Mutating a nanobody against Mth938 domain-containing protein

Target, Mth938 domain-containing protein from Neognathae: MSSPEIASLSWGQMKVKGCSTTYKDCKVWPGGSRTWDWRETGTNHSPGVQPADLEEVVKKGVKTLVIGRGMSEALQVPQSTVDYLKRNGIDVLVLQTEKAVAEYNALAARGVQVGGVFHSTC

Starting nanobody, numbered sequentially along the chain: EVQLVESGGGLVQPGGSLTLSCAASGSISDDDHMAWYRQAPGKKRELVAGIESDGYTGYADSVKGRFTISRDNAKNSVYLQMNSLRAEDTAVYYCAVGDDDGAVAEHWGQGTLVTVSS

Co-folded model of the target and the binder:
Amino acid sequence: MSSPEIASLSWGQMKVKGCSTTYKDCKVWPGGSRTWDWRETGTNHSPGVQPADLEEVVKKGVKTLVIGRGMSEALQVPQSTVDYLKRNGIDVLVLQTEKAVAEYNALAARGVQVGGVFHSTC
Amino acid sequence: EVQLVESGGGLVQPGGSLTLSCAASGSISDDDHMAWYRQAPGKKRELVAGIESDGYTGYADSVKGRFTISRDNAKNSVYLQMNSLRAEDTAVYYCAVGDDDGAVAEHWGQGTLVTVSS
């Protein structure tokens, strides 16, 4: 399964190529995407992204996981979450969301098994 | 369905101030983000400022330090305090709201005109 291209990003809106859903917060993995619903895990901007937010993508067997921490970088990514990914043998990139999408798309275009979670507002 | 009503636009001198207001009606407040965009003649609509339900904010570089976004969740309202206005801030200003339940509904107000001219 290939990692889908993120077709567009603007504040509060993301589109994944081949998917009719428009996302605010988005999970992507080789072969799929869905809404990243923070209510499922109780995530807030602080203390930030939890391992629970990433488990679904990790279970898809990705080699690299890109975290878009918001257009203004307001979403925290604690060291414990980074360590969780490292323990699972996953290379992690934590970036401002515009840069995160660009890097994700570059990796996907090269055939890397890349996944991501992206926050398209603050 | 959500309804957005902007107010507070007008004619102002360079260096002046205005406060824009936007009231949202309908069911949007528990998982929303609210924002101000602007569109000058012949230009693409651009983000000015955004605010999340928990109060986190973001600003376009062109307005940082001059504009402040705020919200009143009890009233489902968002405000834009614009200070040190410049001619290049002249635009129609639009309030927007989105939800995050996996479908993004793009809701826009009718806009309010801000003209910065001596």
């Amino acid at each position: 399964m290939s990692s889908p291209e993120i077709a567009s990003l603007s504040w509060g809106q993301m589109k994944v190529k081949g998917c009719s859903t428009t996302y605010k917060d988005c999970k992507v993995w080789p072969g799929g995407s869905r809404t990243w619903d923070w209510r499922e895990t109780g995530t807030n901007h602080s203390p930030g992204v939890q391992p629970a937010d990433l488990e679904e993508v990790v279970k898809k067997g990705v080699k690299t996981l890109v975290i878009g921490r918001g257009m203004s970088e307001a979403l925290q990514v604690p060291q414990s979450t980074v360590d969780y990914l490292k323990r699972n043998g996953i290379d992690v990139l934590v970036l401002q969301t515009e840069k995160a999408v660009a890097e994700y798309n570059a990796l996907a275009a090269r055939g890397v098994q890349v996944g991501g979670v992206f926050h398209s507002t603050c | 369905e959500v309804q957005l009503v902007e107010s507070g636009g007008g004619l102002v001198q360079p260096g002046g101030s205005l406060t824009l207001s936007c009231a949202a009606s309908g069911s949007i407040s528990d998982d929303d983000h609210m924002a101000w965009y602007r569109q000058a003649p012949g230009k693409k609509r651009e983000l000015v400022a955004g605010i999340e339900s928990d109060g986190y904010t973001g600003y376009a570089d062109s307005v940082k330090g001059r504009f402040t976004i705020s919200r009143d969740n009890a009233k489902n309202s968002v405000y834009l305090q614009m200070n040190s206005l410049r001619a290049e801030d002249t635009a129609v200003y639009y309030c927007a709201v989105g939800d995050d339940d996996g479908a993004v509904a793009e809701h826009w107000g009718q806009g309010t005109l801000v003209t910065v001219s001596s």

All structures here are predicted, and each effect on binding is computed from the modelled interface rather than measured.

1. The first design combines Gly50→Tyr, Glu52→Ser and Tyr56→Val in the binder's CDR2, and it ranks lower than the starting nanobody, which remains the incumbent. Glu52 originally hydrogen-bonds to target His45, His119, Thr121 and the Cys122 backbone, while Tyr56 rests against target His45, Ala74 and Cys122. Gly50 only grazes target Trp11 and Cys122. Serine and valine may be too short to keep the old contacts, but the design has no reliable pose in which to check this.

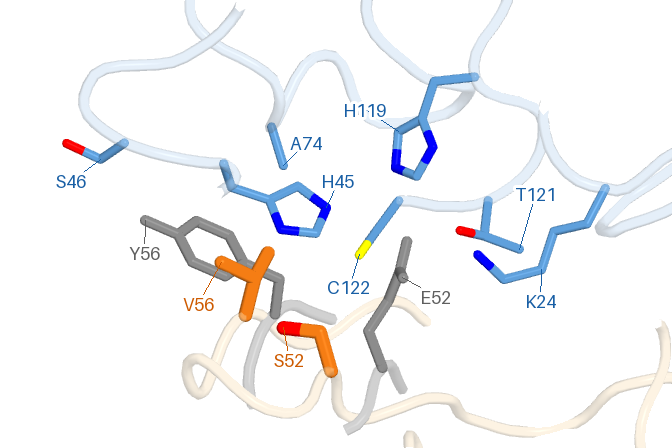
Glu52→Ser and Tyr56→Val near target His45, His119 and Cys122, with old side chains in gray, new ones in orange and target residues in blue. Each close-up shows one of several predicted models, with close polar atoms joined by dashes; the text goes by what most predictions agree on, which may be fewer bonds.

2. Asp31→Glu in CDR1, paired with Gly50→Arg, is computed to be strongly unfavorable. In the incumbent, Asp31 forms a salt bridge with target Arg39. Glutamate keeps the charge but moves it outward, and arginine brings a long cationic chain to a position beside target Trp11. Either could disturb the fit, and the new complex is too uncertain to say which.

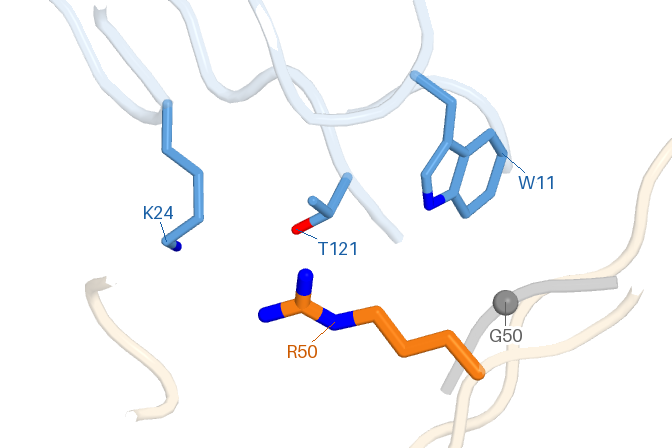
Gly50→Arg with target Trp11, Lys24 and Thr121.

3. With Tyr56→Trp and the CDR3 mutation Val104→Ser, the design ranks lower. The new contacts cannot be placed with confidence. A larger ring may fit poorly where tyrosine meets target His45, Ala74 and Cys122, and serine offers less nonpolar surface where valine leans on target Gln13.

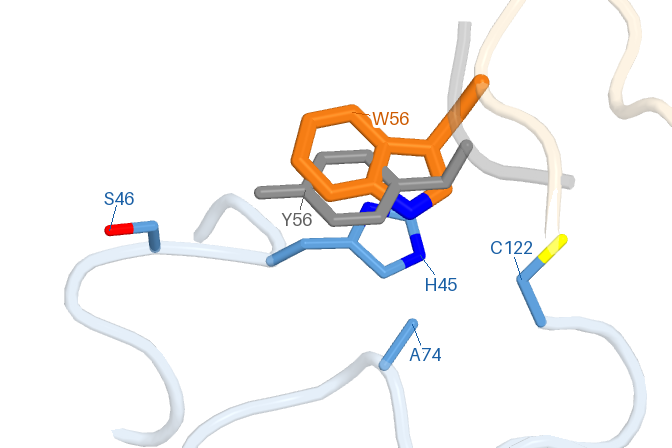
Tyr56→Trp with target His45, Ser46, Ala74 and Cys122.

4. The single CDR3 mutation Ala103→Glu is computed to be unfavorable. It adds length and negative charge at a position that has no consistent contact with the target in the incumbent. The variant has no dependable pose, so contacts do not explain the result.

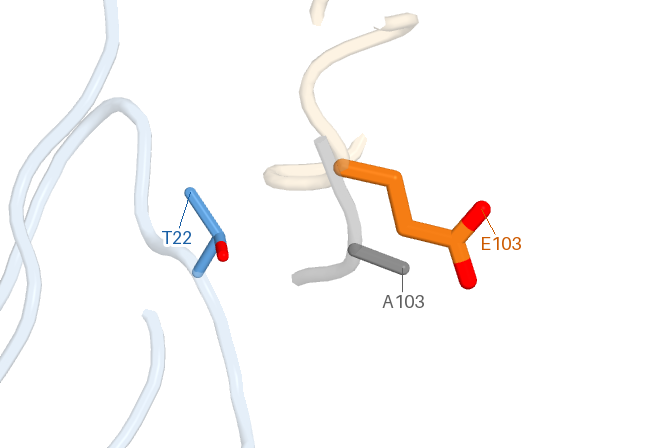
Ala103→Glu with target Thr22.

5. His33→Tyr in CDR1, together with Gly50→Phe, ranks far lower. His33 lies against target Trp11, Gly12, Lys24 and Thr121, and Gly50 borders the same tryptophan. Two large rings introduced together might crowd this patch, although the binding geometry is unresolved and neither mutation can be blamed alone.

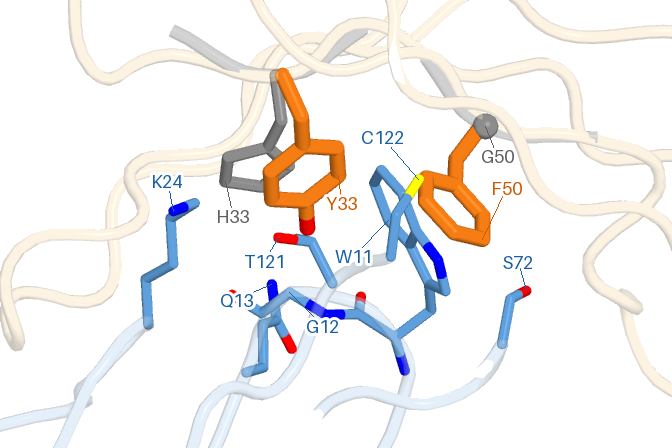
His33→Tyr and Gly50→Phe laid onto the earlier design's pose, with target Trp11, Lys24, Thr121 and Cys122.

6. A design carrying His33→Asn, Glu52→Asn and Asp101→Glu ranks lower. At position 33, asparagine offers less surface than histidine to target Trp11 and its neighbors. At position 52, it is neutral and shorter than glutamate, so it may fail to span target His45, His119 and Thr121. Asp101, in CDR3, only brushes target Thr35 beforehand. No trustworthy pose is available to separate these effects.

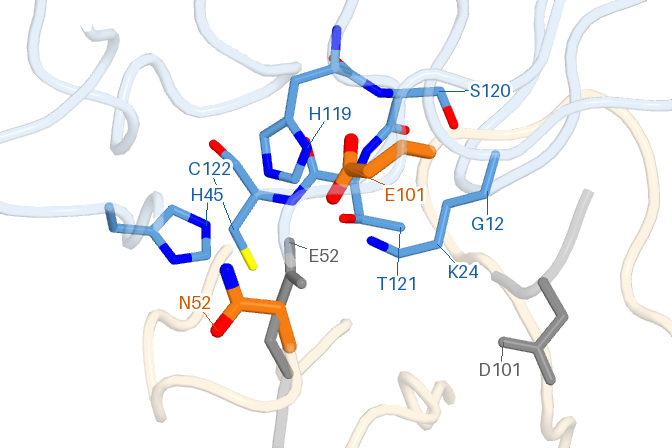
Asp101→Glu and Glu52→Asn laid onto the earlier design's pose, with target Lys24, His45, His119 and Thr121.

7. His33→Asp and the CDR3 mutation Gly98→Leu are together computed to be strongly favorable. Asp33 stays against target Trp11, gives up target Gly12 and Thr121, and turns simple packing with target Lys24 into a salt bridge. Leu98 reaches target Trp11 and Gly12, whereas glycine has no lasting contact. Pairing the lysine's charge and covering nonpolar surface both plausibly help, but the credit cannot be divided. This design becomes the incumbent.

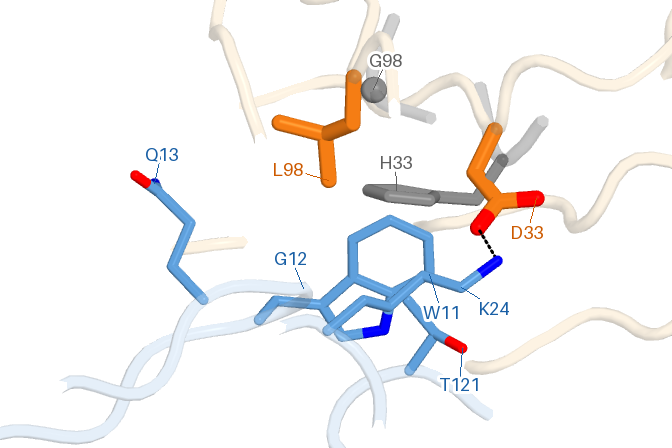
His33→Asp and Gly98→Leu with target Trp11, Gly12 and Lys24.

8. Asp33→Arg with Gly50→Asp ranks far lower than the new incumbent. Arginine replaces the acidic partner of target Lys24 with a like charge, while Asp50 puts a carboxylate near the largely nonpolar target Trp11 and Cys122. Repulsion and the cost of burying a charge are reasonable inferences, though the prediction settles on no clear arrangement.

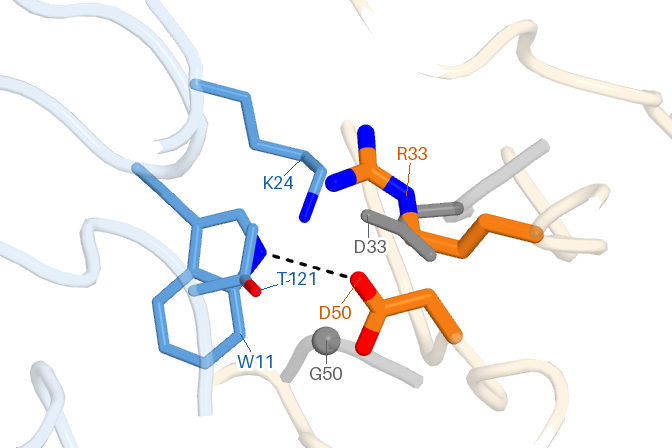
Asp33→Arg and Gly50→Asp with target Trp11, Lys24 and Thr121.

9. The combination of Asp33→Gln, Glu52→Gln and Ala103→Thr is computed to be strongly unfavorable. Glutamine cannot reproduce the salt bridge from Asp33 to target Lys24. At position 52 it keeps glutamate's length but swaps an acceptor oxygen for a donor group, which may mismatch target His45, His119 or Thr121. Ala103 is only in marginal contact with target Thr21 and Thr22. The lost carboxylates are the likelier cause, but there is no reliable pose to confirm it.

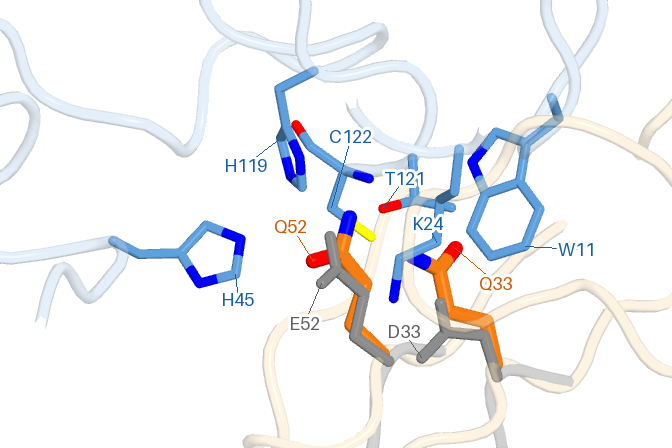
Glu52→Gln and Asp33→Gln laid onto the earlier design's pose, with target Lys24, His45, His119 and Thr121.

10. On its own, Asp100→Gly in CDR3 ranks far lower. Aspartate sits against target Lys24, which glycine scarcely reaches. Binder Asp33 also loses target Trp11, and binder Leu98 loses target Gly12, although binder Asp31 gains a salt bridge to target Arg39. Asp100 may both supply negative charge near the lysine and limit the loop's flexibility.

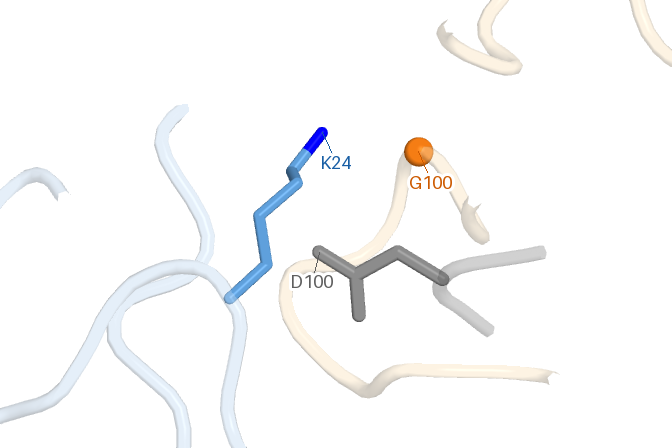
Asp100→Gly with target Lys24, the old binder laid onto the new pose.

11. Ala103→Glu, now made alongside Asp33 and Leu98, ranks higher and joins the incumbent. Where alanine only skims target Thr21 and Thr22, glutamate packs against Thr21 and hydrogen-bonds to the Thr22 backbone. The same mutation is unfavorable in design 4. The mutations adopted since then probably position CDR3 so that a longer polar side chain can use this target loop, a reminder that a mutation's value depends on its background.

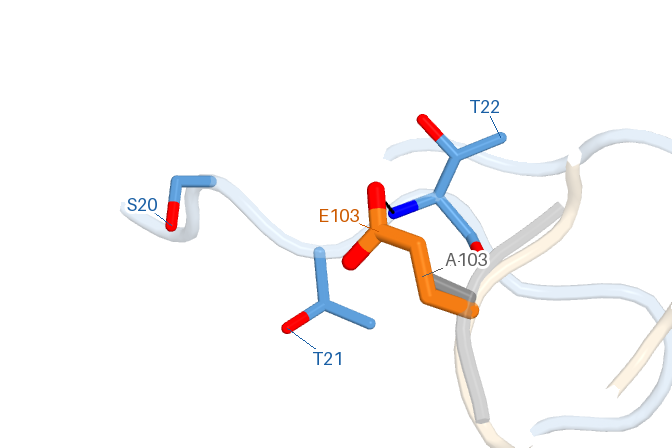
Ala103→Glu with target Ser20, Thr21 and Thr22.

12. In CDR2, Gly58→Glu is computed to be strongly unfavorable. Glycine lightly touches target Ser72 and Cys122, whereas glutamate hydrogen-bonds to target Trp11 and Ser72 and packs against target Trp11 and Met71. However, binder Asp33 and Ala35 both lose Trp11, and the backbone of binder Gly102 loses its hydrogen bond to target Thr35. The added contacts seem to come at the price of shifting the established interface.

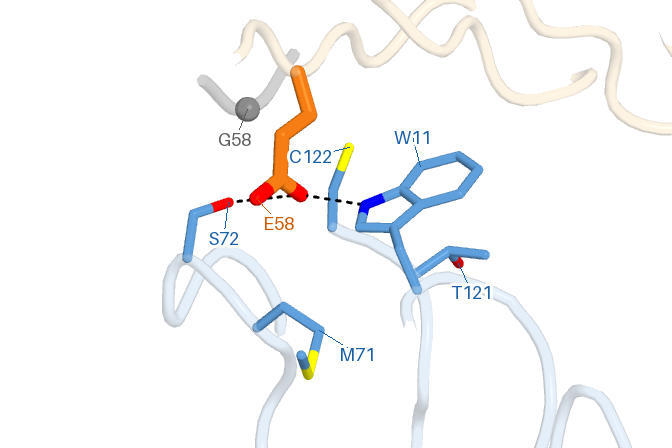
Gly58→Glu with target Trp11, Met71 and Ser72.

13. Gly58→Val, at the same position, ranks far lower. Valine fits against target Trp11 and Cys122, but binder Glu52 loses its hydrogen bond to target His119 and its packing with target Thr121. Binder Tyr56 also parts from target His45. Since a charged and a nonpolar side chain both cost contacts elsewhere, bulk at position 58 is the likely problem.

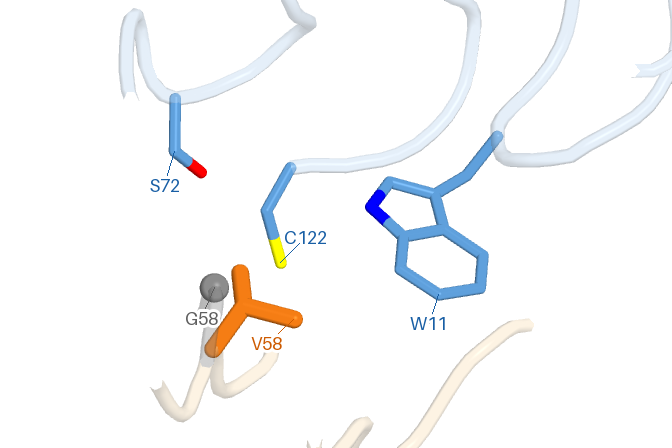
Gly58→Val with target Trp11, Ser72 and Cys122.

14. Glu52→Asp keeps the charge and removes one methylene group, and it is computed to be strongly unfavorable. Aspartate retains the hydrogen bond to target His45 but loses those to target His119, Thr121 and the Cys122 backbone. Farther away, CDR3 loses hydrogen bonds to target Thr35 and Thr22, and packing with target Tyr23. This isolated change suggests that charge is insufficient here without glutamate's reach.

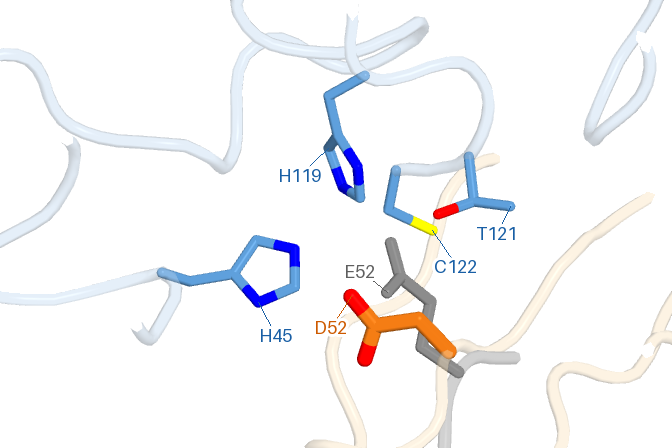
Glu52→Asp with target His45, His119, Thr121 and Cys122.

15. The CDR3 mutations Asp99→Asn, Val104→Ala and Glu106→Met together rank higher, giving a new incumbent. Position 99 has no stable target contact before or after. Ala104 keeps valine's backbone hydrogen bond with target Thr22 and its packing along target Thr22, Tyr23 and Lys24, but leaves target Gln13. Met106 gives up glutamate's hydrogen bond to Gln13 and only grazes that residue and target Trp11. Elsewhere, binder Glu52 gains packing with target His45, binder Leu98 reaches target Lys24, and binder Glu103 adds a hydrogen bond to target Thr22. Meanwhile, binder Asp33 and Leu98 lose target Trp11, and binder Tyr56 loses target Cys122. CDR3 may settle better against the target loop, but these mixed changes give no clear explanation and single out no mutation.

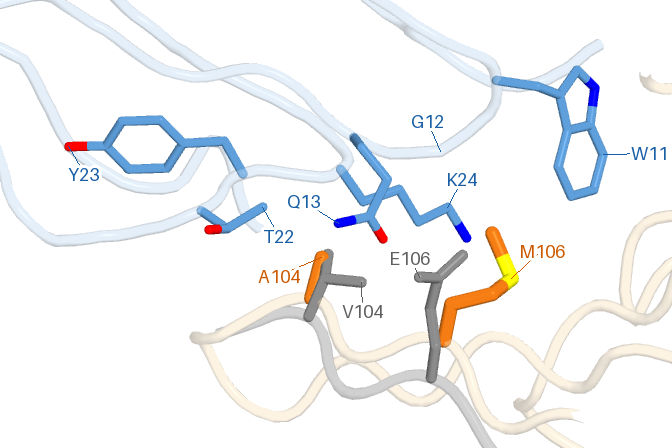
Val104→Ala and Glu106→Met with target Trp11, Gln13, Thr22, Tyr23 and Lys24.

16. Gly50→Phe with Gly102→His ranks about the same as the incumbent, and neither mutation is kept. Phenylalanine turns glycine's glancing contact into packing with target Trp11, Thr121 and Cys122, and binder Glu52 gains a salt bridge to target Lys24. In exchange, His102 lacks glycine's backbone hydrogen bond to target Thr35, binder Ala35 loses target Trp11, and binder Glu103 loses packing and a hydrogen bond with target Thr22. Gains and losses may cancel. Position 50 can evidently hold a ring in this background, so the earlier results there do not establish a need for glycine.

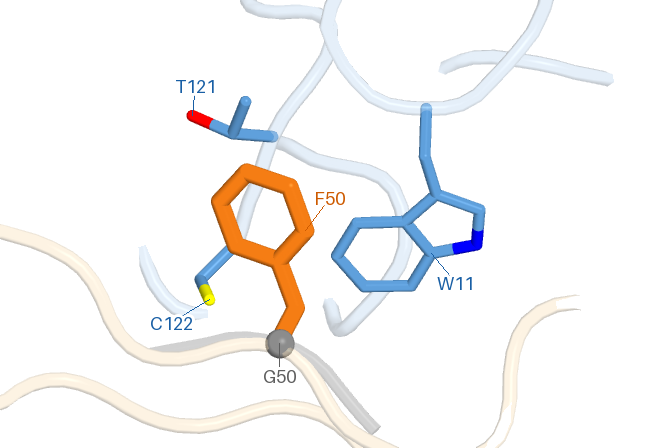
Gly50→Phe with target Trp11, Thr121 and Cys122.

The best overall is design 15, which ranks far higher than the start and has a confidently predicted interface. It carries His33→Asp, Gly98→Leu, Asp99→Asn, Ala103→Glu, Val104→Ala and Glu106→Met.

Final sequence: EVQLVESGGGLVQPGGSLTLSCAASGSISDDDDMAWYRQAPGKKRELVAGIESDGYTGYADSVKGRFTISRDNAKNSVYLQMNSLRAEDTAVYYCAVLNDDGEAAMHWGQGTLVTVSS

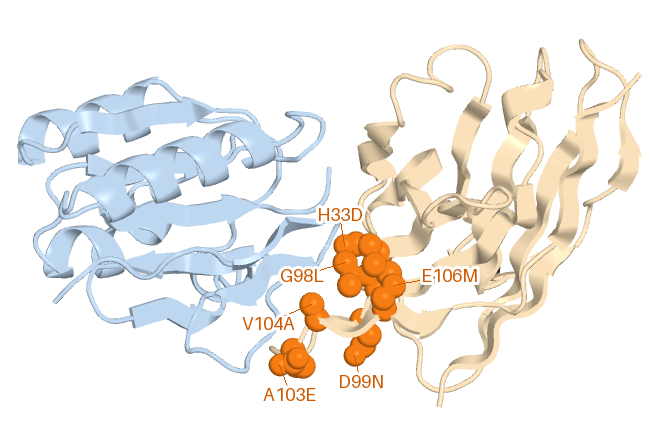
The whole final complex, with the target in pale blue, the binder in pale orange and side chains that differ from the start as orange spheres.

In CDR2, the predictions favor glutamate at position 52, long enough to link target His45, His119, Thr121 and Cys122. Binder Asp54 adds a hydrogen bond to His45, and the ring of binder Tyr56 covers that histidine and target Ala74. Around target Lys24, they favor aspartates at binder positions 33 and 100, with a nonpolar leucine at 98 that also meets target Gly12. Binder Ala35 and Leu47 supply nonpolar surface for target Trp11.

With Asp33 and Leu98 in place, the favored CDR3 follows target Thr22 to Lys24, using a hydrogen-bonding glutamate at 103 and the backbone and small side chain of Ala104, while the Gly102 backbone bonds to target Thr35. The predictions argue most directly against shortening binder Glu52, removing the Asp100 side chain or adding bulk at Gly58. From combined mutations only, they also discourage neutralizing Glu52 and neutralizing or reversing the charge of Asp33.